An antibody Fv against a trehalose transport protein

A protein surface that mixes exposed hydrophobic side chains with carboxylates and open backbone poses a chemical problem: a binder must cover the nonpolar parts without stranding polar groups that water would otherwise satisfy. Such a site lay on trehalose PTS II ABC from Ligilactobacillus acidipiscis, and the binder was an antibody Fv. All structures and binding outcomes here were computed, and none was measured.

The target sequence, possibly a single domain, was: MALMFGFKKKSSKIELLAPSDGAVIDLSDTSDPVFSTGAMGIGFGLEPTDGSIYAPVAGKVTLIAETKHAIGFETSDGLQVLIHLGIDTVELKGRAFQLDVSQGQRVQAHTKLGTMNLRQIKAAGYKTTILTVITNSGELDLDFDLTTGETQSGRSVAQVTKK

The starting Fv was: VH: EVQLVESGGGLVQPGGSLRLSCAASGFTSFLTITHWVRQSPGKGLEWVARIGIRSGDTRYADSVKGRFTISADTSKNTAYLQMNSLRAEDTAIYYCSRGDAERSIGMFYWGQGTLVTVSS VL: DIQMTQSPILLSASVGDRVTITCRASQDIGYYLAWYQQRTNGSPRLLIYSASRLQSGVPSRFSGSRSGTDFTLTISSLQPEDEADYYCQQNYFDPQTFGAGTKVEIK

Folding the sequences together gives this model.
Amino acid sequence: MALMFGFKKKSSKIELLAPSDGAVIDLSDTSDPVFSTGAMGIGFGLEPTDGSIYAPVAGKVTLIAETKHAIGFETSDGLQVLIHLGIDTVELKGRAFQLDVSQGQRVQAHTKLGTMNLRQIKAAGYKTTILTVITNSGELDLDFDLTTGETQSGRSVAQVTKK
Amino acid sequence: EVQLVESGGGLVQPGGSLRLSCAASGFTSFLTITHWVRQSPGKGLEWVARIGIRSGDTRYADSVKGRFTISADTSKNTAYLQMNSLRAEDTAIYYCSRGDAERSIGMFYWGQGTLVTVSS
Amino acid sequence: DIQMTQSPILLSASVGDRVTITCRASQDIGYYLAWYQQRTNGSPRLLIYSASRLQSGVPSRFSGSRSGTDFTLTISSLQPEDEADYYCQQNYFDPQTFGAGTKVEIK
Repeated sequence: MALMFGFKKKSSKIELLAPSDGAVIDLSDTSDPVFSTGAMGIGFGLEPTDGSIYAPVAGKVTLIAETKHAIGFETSDGLQVLIHLGIDTVELKGRAFQLDVSQGQRVQAHTKLGTMNLRQIKAAGYKTTILTVITNSGELDLDFDLTTGETQSGRSVAQVTKK
Repeated sequence: EVQLVESGGGLVQPGGSLRLSCAASGFTSFLTITHWVRQSPGKGLEWVARIGIRSGDTRYADSVKGRFTISADTSKNTAYLQMNSLRAEDTAIYYCSRGDAERSIGMFYWGQGTLVTVSS
Repeated sequence: DIQMTQSPILLSASVGDRVTITCRASQDIGYYLAWYQQRTNGSPRLLIYSASRLQSGVPSRFSGSRSGTDFTLTISSLQPEDEADYYCQQNYFDPQTFGAGTKVEIK
């Protein structure tokens, strides 16, 4: 019993990395009420300046949306993390996205996941905001500490602490 | 294949309590919000509450705040509405509804409803 | 709270008619508006989401549009099975709110 509890005492802090170059904003400042109200979990927005998309966490890819606009991860600490590429972009039917990872694949933090075509998304009338959320935050007692502002992919922008 | 089934409705006296259940099948998405919506005779639809199933985020209509509690058990794919301090005006058919993963926060799927009658 | 003012309350029309139902939001809700159909003894059914997007399986005679805070549901050629109650709903703000409904009757 003690050894199993010892394994569960690995780091209680988990870093979320910026999934692209751009500007980090509070989730509540994003325009999609499903995300901005916290209905899908706690997290942050990023207004990208580049279309290259990187893993915000190390973990297993548990979800790839059929239309390629969303990718879900499970961390070794049990966080379910989702990145959602743009707002209402499911309506693009997979256009503008190219993903280089598969469901079931393990990735390291900052692994390149693929690309989103920022110009094509904007030309179709959609916002390119990238939403990063912890979808099972209600099942966990988490502290969330976000650093907003300009950043580069792979920089730590949020620290998540399991209480 | 996607199915929502409400249960737990019935006749209750004012001041009483009921717990409604909404059992879901065919849903596997992280991205779902469950709503309760009620419809009373001669009235239209009234949104009651919503829950982000995994996030735990809850929101309520003012008419039910402090009396109703929405909850979910993700292991059973079931949402609940605990209704306390029931009043005659709570008499309605109660529907649960769920979004379709990623397609907006619209109410894409609806159950058949369960009748709650609050009467002496 | 957002009021959704729906009109008309009752609409009586013949098969083949073009009918419109309007819904006005008391403030800007963007495109976060849905239209539902409810037939007698049935549950509500989604017709239109995001103001103008047709739900899968809904006949193409249904369409939705937005001009500012004014939203319209159009049935281009009314069919007997379209006899129902119709509701608009905003889902941008909590509490989410429905219009009072429009009963569509066939003459």

Numbering runs sequentially along each chain. Antibody residues are marked heavy-chain or light-chain, and the residues they contact belong to the target. Each step mutated the parent, meaning the best design up to that point.

Step 1 changed heavy-chain R to A at position 54, in CDR-H2, and R to Y at position 103, in CDR-H3. Under these mutations, the predicted interface became much weaker. The former arginine had formed a salt bridge with E139, and the latter had rested against V90. The variant had no reliable placement, so its contacts offered no explanation.

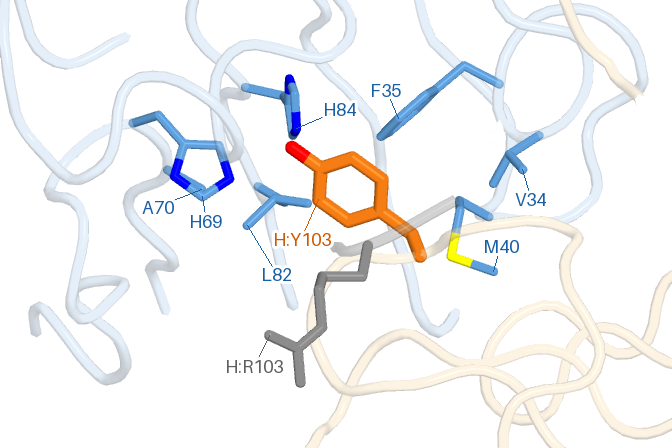
Heavy-chain R to Y at position 103, overlaid on the parent's pose near target F35, M40 and H84, with old side chains gray, new ones orange and target residues blue. Here and below, any dashes link polar atoms that lie close in one sampled model; a bond that most other predictions lack is treated as absent in the text.

Step 2 changed heavy-chain I to P at position 33 in CDR-H1, R to K at 59 in CDR-H2, and E to Y at 102 in CDR-H3. What this produced was far weaker predicted binding. The isoleucine had covered V34, A39 and M40, the arginine had hydrogen-bonded to the T37 backbone, and the glutamate had touched V90. Again the model could not settle on a complex.

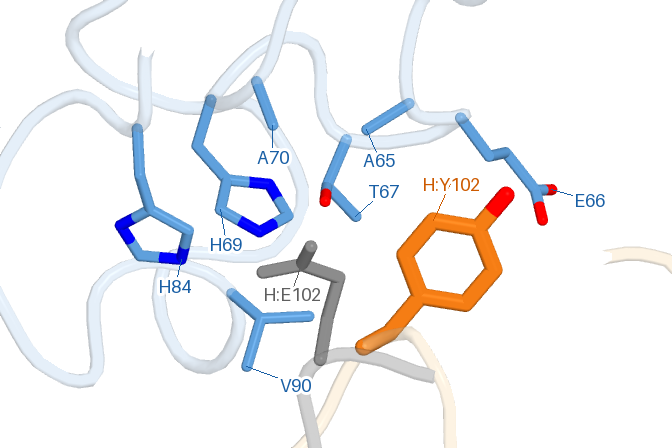
Heavy-chain E to Y at position 102, overlaid on the parent's pose near target A65, E66, H69 and V90.

Step 3 changed heavy-chain S to P at position 55 and G to L at 56, both in CDR-H2. The pair made for a much worse predicted binder. The serine had hydrogen-bonded to the backbone of A39, T135 and G138, while the glycine only grazed G138. No dependable pose emerged, but proline lacks both a hydroxyl and an amide hydrogen and was probably unable to keep those bonds.

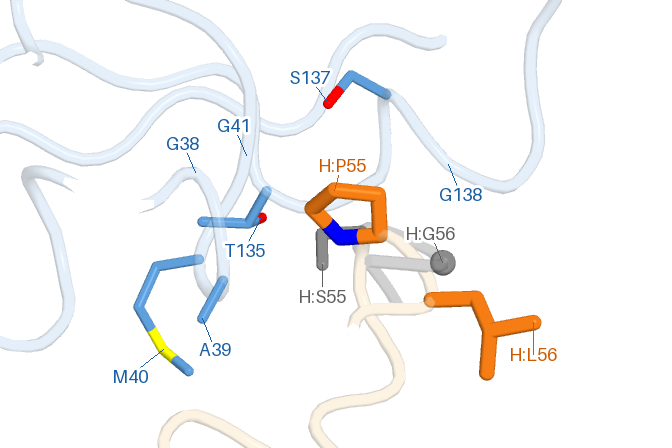
Heavy-chain S to P at position 55 and G to L at 56, with target A39, T135 and G138.

Step 4 changed heavy-chain R to Q at position 54, light-chain Y to F at 32 in CDR-L1, and light-chain Y to L at framework position 49. This was strongly unfavorable for predicted binding. Glutamine hydrogen-bonded to Q80 but gave up the links to G138 and E139. Phenylalanine still met P33, whereas leucine lost the tyrosine's hydrogen bond to E91. Either set of losses could have mattered.

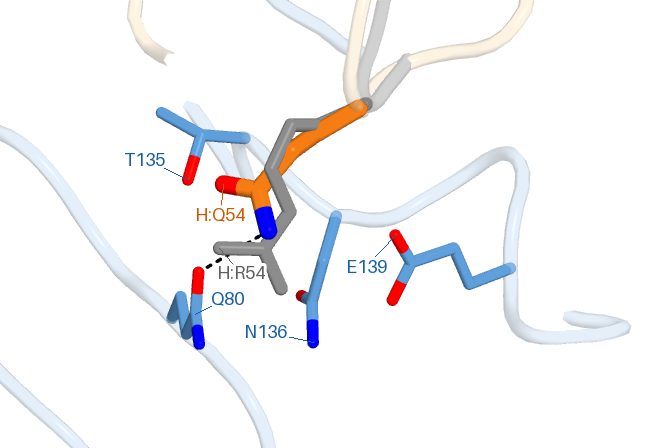
Heavy-chain R to Q at position 54, with target Q80, N136 and E139.

Step 5 changed heavy-chain R to G at position 54 and G to R at 56. The exchange improved predicted binding, and the variant became the parent. Glycine kept the backbone hydrogen bond to G138 despite losing the E139 salt bridge. The new arginine lay against G138 and bonded to its backbone, and heavy-chain E102 gained contact with A65 and E66. The loop may have fitted better with its long side chain moved along.

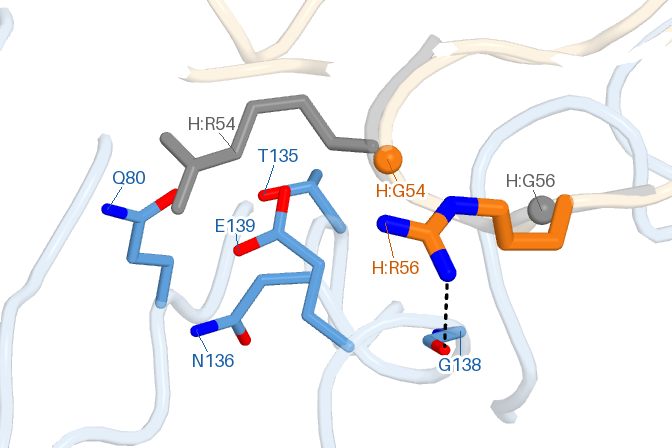
Heavy-chain R to G at position 54 and G to R at 56, with target N136, G138 and E139.

Step 6 changed heavy-chain R to S at both positions 56 and 59. Set against the new parent, this variant was predicted to bind far more weakly. The serines reproduced neither arginine's hydrogen bond, to the G138 and T37 backbones respectively, probably because they were too short. Light-chain Y31 also lost D88.

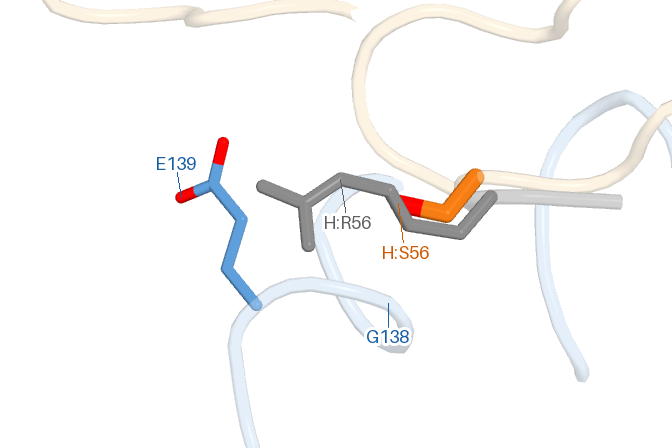
Heavy-chain R to S at position 56, with target G138 and E139.

Step 7 changed light-chain Y to H at position 31, in CDR-L1, and Y to F at 49. Under these mutations, the modelled interface weakened. Histidine kept the hydrogen bond to D88 but not the packing, and phenylalanine, lacking a hydroxyl, only brushed E91. Both carboxylates thus had less complete partners, a plausible cost.

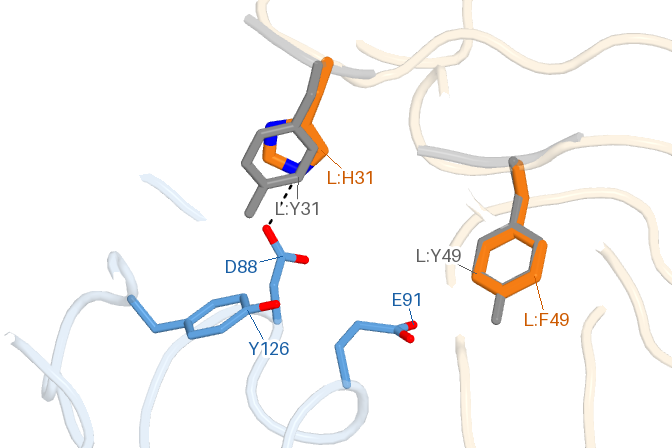
Light-chain Y to H at position 31 and Y to F at 49, with target D88, E91 and Y126.

Step 8 changed heavy-chain T to G at position 32, in CDR-H1, and S to Y at 104, in CDR-H3. The result was tighter predicted binding, and both mutations were carried forward. Position 32 remained marginal to M40. At 104, serine had touched V34, whereas tyrosine reached F35 and M40. Burying these hydrophobic side chains under a ring was a likely benefit, although neither mutation was tried alone.

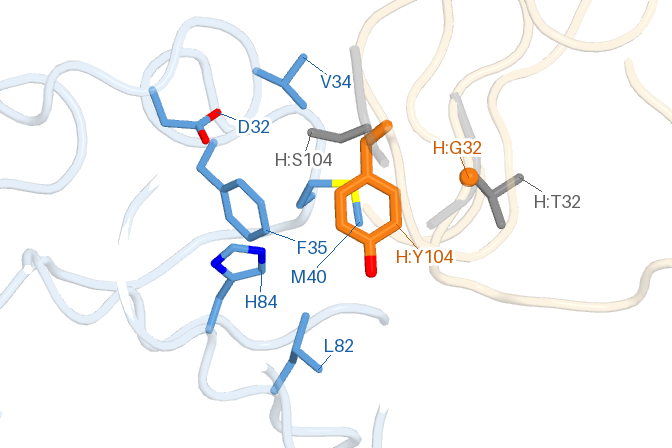
Heavy-chain S to Y at position 104 and T to G at 32, with target V34, F35 and M40.

Step 9 changed heavy-chain G to L at position 54 and I to L at 105, in CDR-H3. This made for a worse predicted binder. Leucine at 54 kept the G138 backbone bond and added contact with T135, while position 105 still covered P33 and V34. The contacts did not explain the decline.

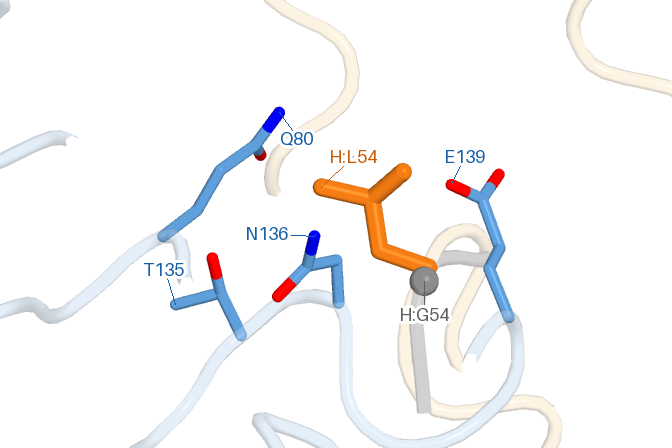
Heavy-chain G to L at position 54, with target Q80, T135 and N136.

Step 10 changed heavy-chain F to S at position 30 in CDR-H1, R to W at 103, and Y to G at 104. The combination was highly unfavorable for computed binding. Serine traded packing on Q80 and T135 for a hydrogen bond to Q80. Tryptophan met A65 and H69, abandoning V90 and the salt bridge that arginine had by then formed with E91. Glycine withdrew from F35 and M40, and heavy-chain I33 and R50 also lost contacts, suggesting broad disruption.

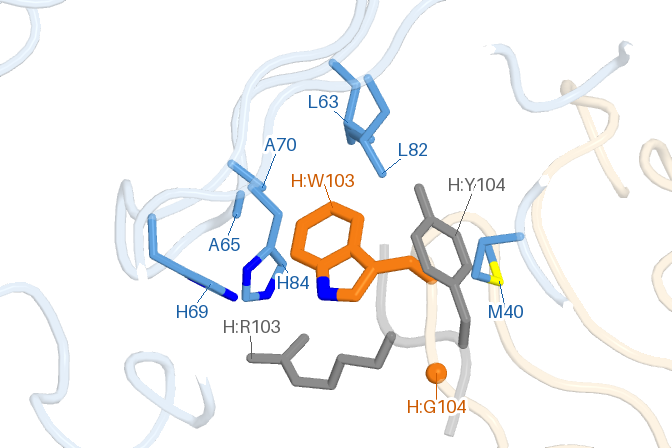
Heavy-chain R to W at position 103 and Y to G at 104, with the parent overlaid on the new pose near target M40, A65 and H69.

Step 11 changed heavy-chain I to E at position 105 and light-chain Y to H at 49. These mutations worsened predicted binding. Glutamate kept V34 but lost P33 and brought negative charge near D88, probably a repulsive arrangement. Position 49 only skimmed E91 before and after.

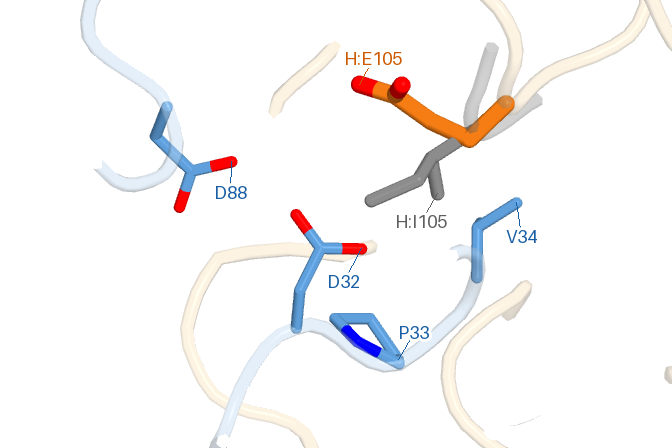
Heavy-chain I to E at position 105, with target P33, V34 and D88.

Step 12 changed heavy-chain S to G at position 55, light-chain R to Y at 53 in CDR-L2, and light-chain Y to F at 92 in CDR-L3. Beside the parent, this variant was a much weaker predicted binder. Glycine lost the serine's hydrogen bonds, and heavy-chain I53 took up the A39 backbone instead. Tyrosine lay against E91 and K93 without the arginine's salt bridge to E91 or bond to Y126, while phenylalanine retained P33. Nonpolar contact apparently did not compensate for the lost polar links.

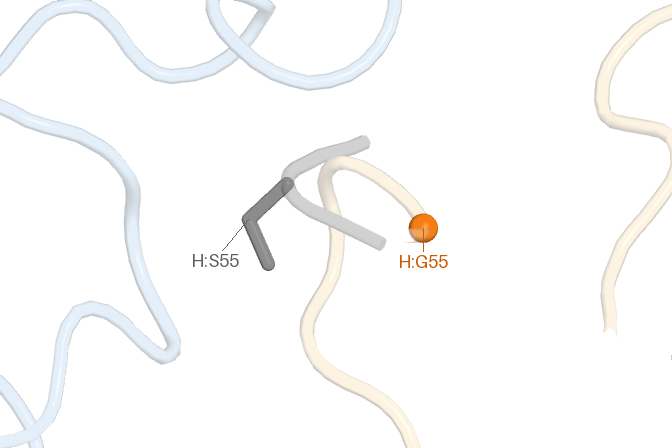
Heavy-chain S to G at position 55, with the parent overlaid on the new pose and no target residue near enough to draw.

Step 13 changed heavy-chain L to W at position 31 in CDR-H1, heavy-chain Y to W at 104, and light-chain Y to M at 92. The predicted interface became neither stronger nor weaker, and the parent was kept. Both tryptophans preserved the old contacts, the first adding L63 and L82 and the second H84, while methionine largely left P33. There was apparently room for larger rings, without net gain.

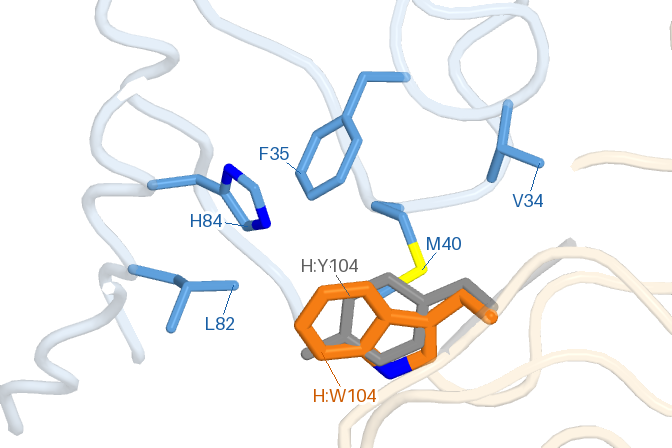
Heavy-chain Y to W at position 104, with target F35, M40 and H84.

Step 14 changed light-chain Y to F at position 49 and Y to N at 92. Predicted binding was essentially unaltered, so the parent stayed. Phenylalanine packed against E91, and asparagine loosened the contact with P33. Unlike in step 7, the parent's tyrosine at 49 had no hydrogen bond to lose, which may explain the tolerance.

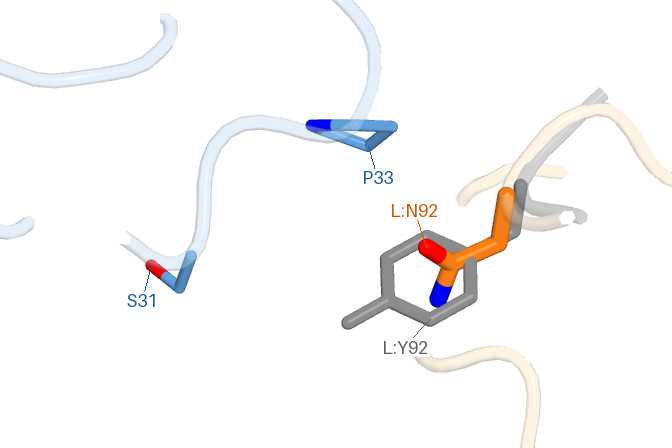
Light-chain Y to N at position 92, with target S31 and P33.

Step 15 changed heavy-chain S to L at position 55 and light-chain N to G at 91, in CDR-L3. This made for a far worse predicted binder. Leucine lost the serine's hydrogen bonds, and glycine gave up a faint touch on P33. The pose shifted, separating heavy-chain R50 from T37 and heavy-chain R56 from E139. Together with steps 3 and 12, this suggested that position 55 needed a small polar side chain.

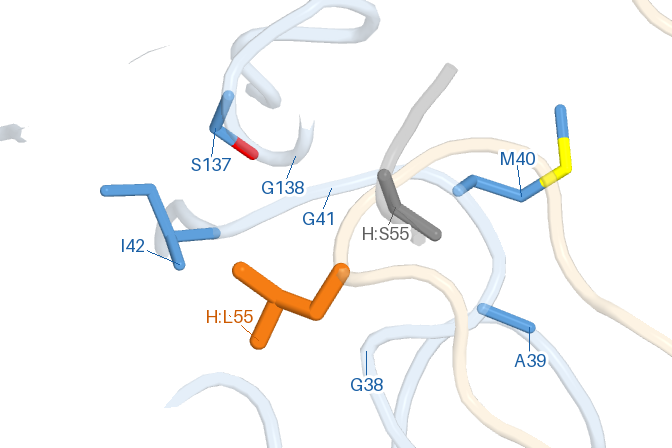
Heavy-chain S to L at position 55, with target G38, A39 and G138.

Step 16 changed heavy-chain E to L at position 102, heavy-chain I to V at 105, and light-chain D to E at 94, in CDR-L3. This was favorable for predicted binding, and the variant became the parent. The heavy-chain glutamate had hydrogen-bonded to T67 and the E66 backbone, but sat near the E66 carboxylate. Leucine covered A65, H69 and V90 without that charge, and relief of repulsion plausibly helped. Valine retained P33 and V34, and the light-chain glutamate just reached T37.

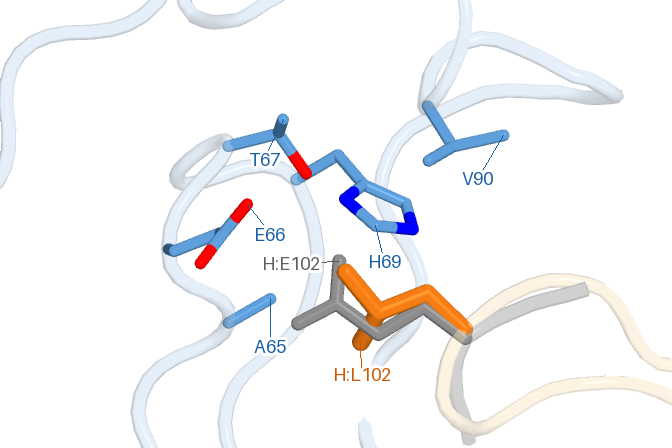
Heavy-chain E to L at position 102, with target A65, E66, H69 and V90.

Step 17 changed heavy-chain R to L at position 50, in CDR-H2, and light-chain Y to K at 31. These mutations greatly worsened predicted binding. Leucine lost the arginine's hydrogen bond to T37 and its contact with A39. Lysine replaced the tyrosine's hydrogen bond with salt bridges to D88 and E91, but heavy-chain R103 lost its own bridge to E91, so the new charge may merely have displaced an existing partner.

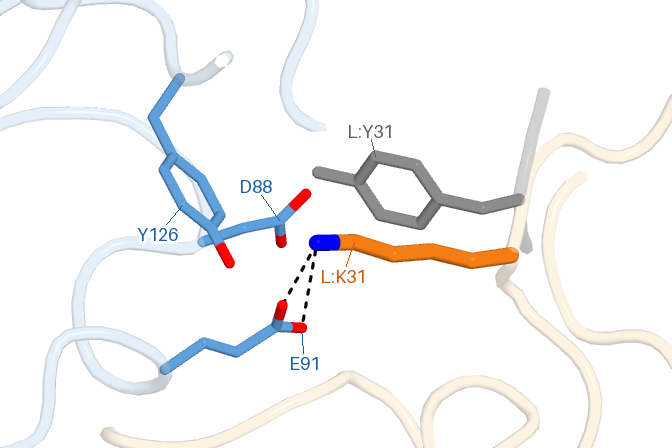
Light-chain Y to K at position 31, with target D88, E91 and Y126.

The best design was that of step 16, combining the mutations of steps 5, 8 and 16. It was predicted to bind far better than the start, with a confidently modelled interface.

Its sequence was: VH: EVQLVESGGGLVQPGGSLRLSCAASGFTSFLGITHWVRQSPGKGLEWVARIGIGSRDTRYADSVKGRFTISADTSKNTAYLQMNSLRAEDTAIYYCSRGDALRYVGMFYWGQGTLVTVSS VL: DIQMTQSPILLSASVGDRVTITCRASQDIGYYLAWYQQRTNGSPRLLIYSASRLQSGVPSRFSGSRSGTDFTLTISSLQPEDEADYYCQQNYFEPQTFGAGTKVEIK

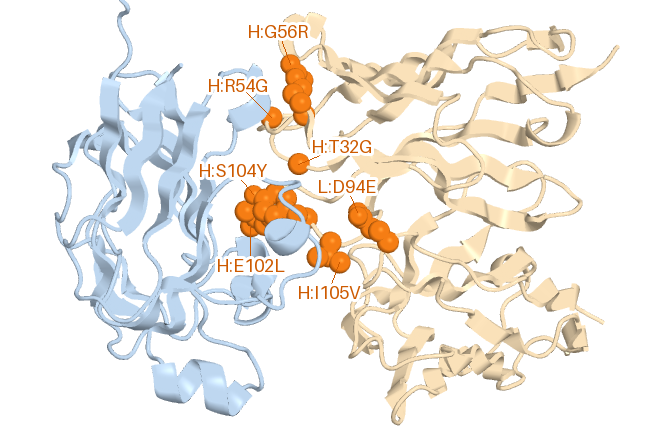
The final complex, with the target pale blue, the binder pale orange and side chains differing from the start as orange spheres.

The predictions favored hydrophobic cover for the target's P33, V34, F35 and M40, supplied by an aromatic ring at heavy-chain 104 and aliphatic side chains at heavy-chain 33 and 105, with leucine at heavy-chain 102 against A65, H69 and V90. Along the backbone at A39, T135 and G138, they favored heavy-chain G54, S55 and R56, with heavy-chain R50 bonding to T37. Around D88 and E91, they favored light-chain Y31, Y32 and R53 and heavy-chain R103, while light-chain 92 was more forgiving. Because mutations always came in groups, each preference remained an inference. The changes to avoid, on these predictions, were placing carboxylates beside E66 or D88, replacing heavy-chain S55, and stripping out the arginines that reached T37, G138 and E91.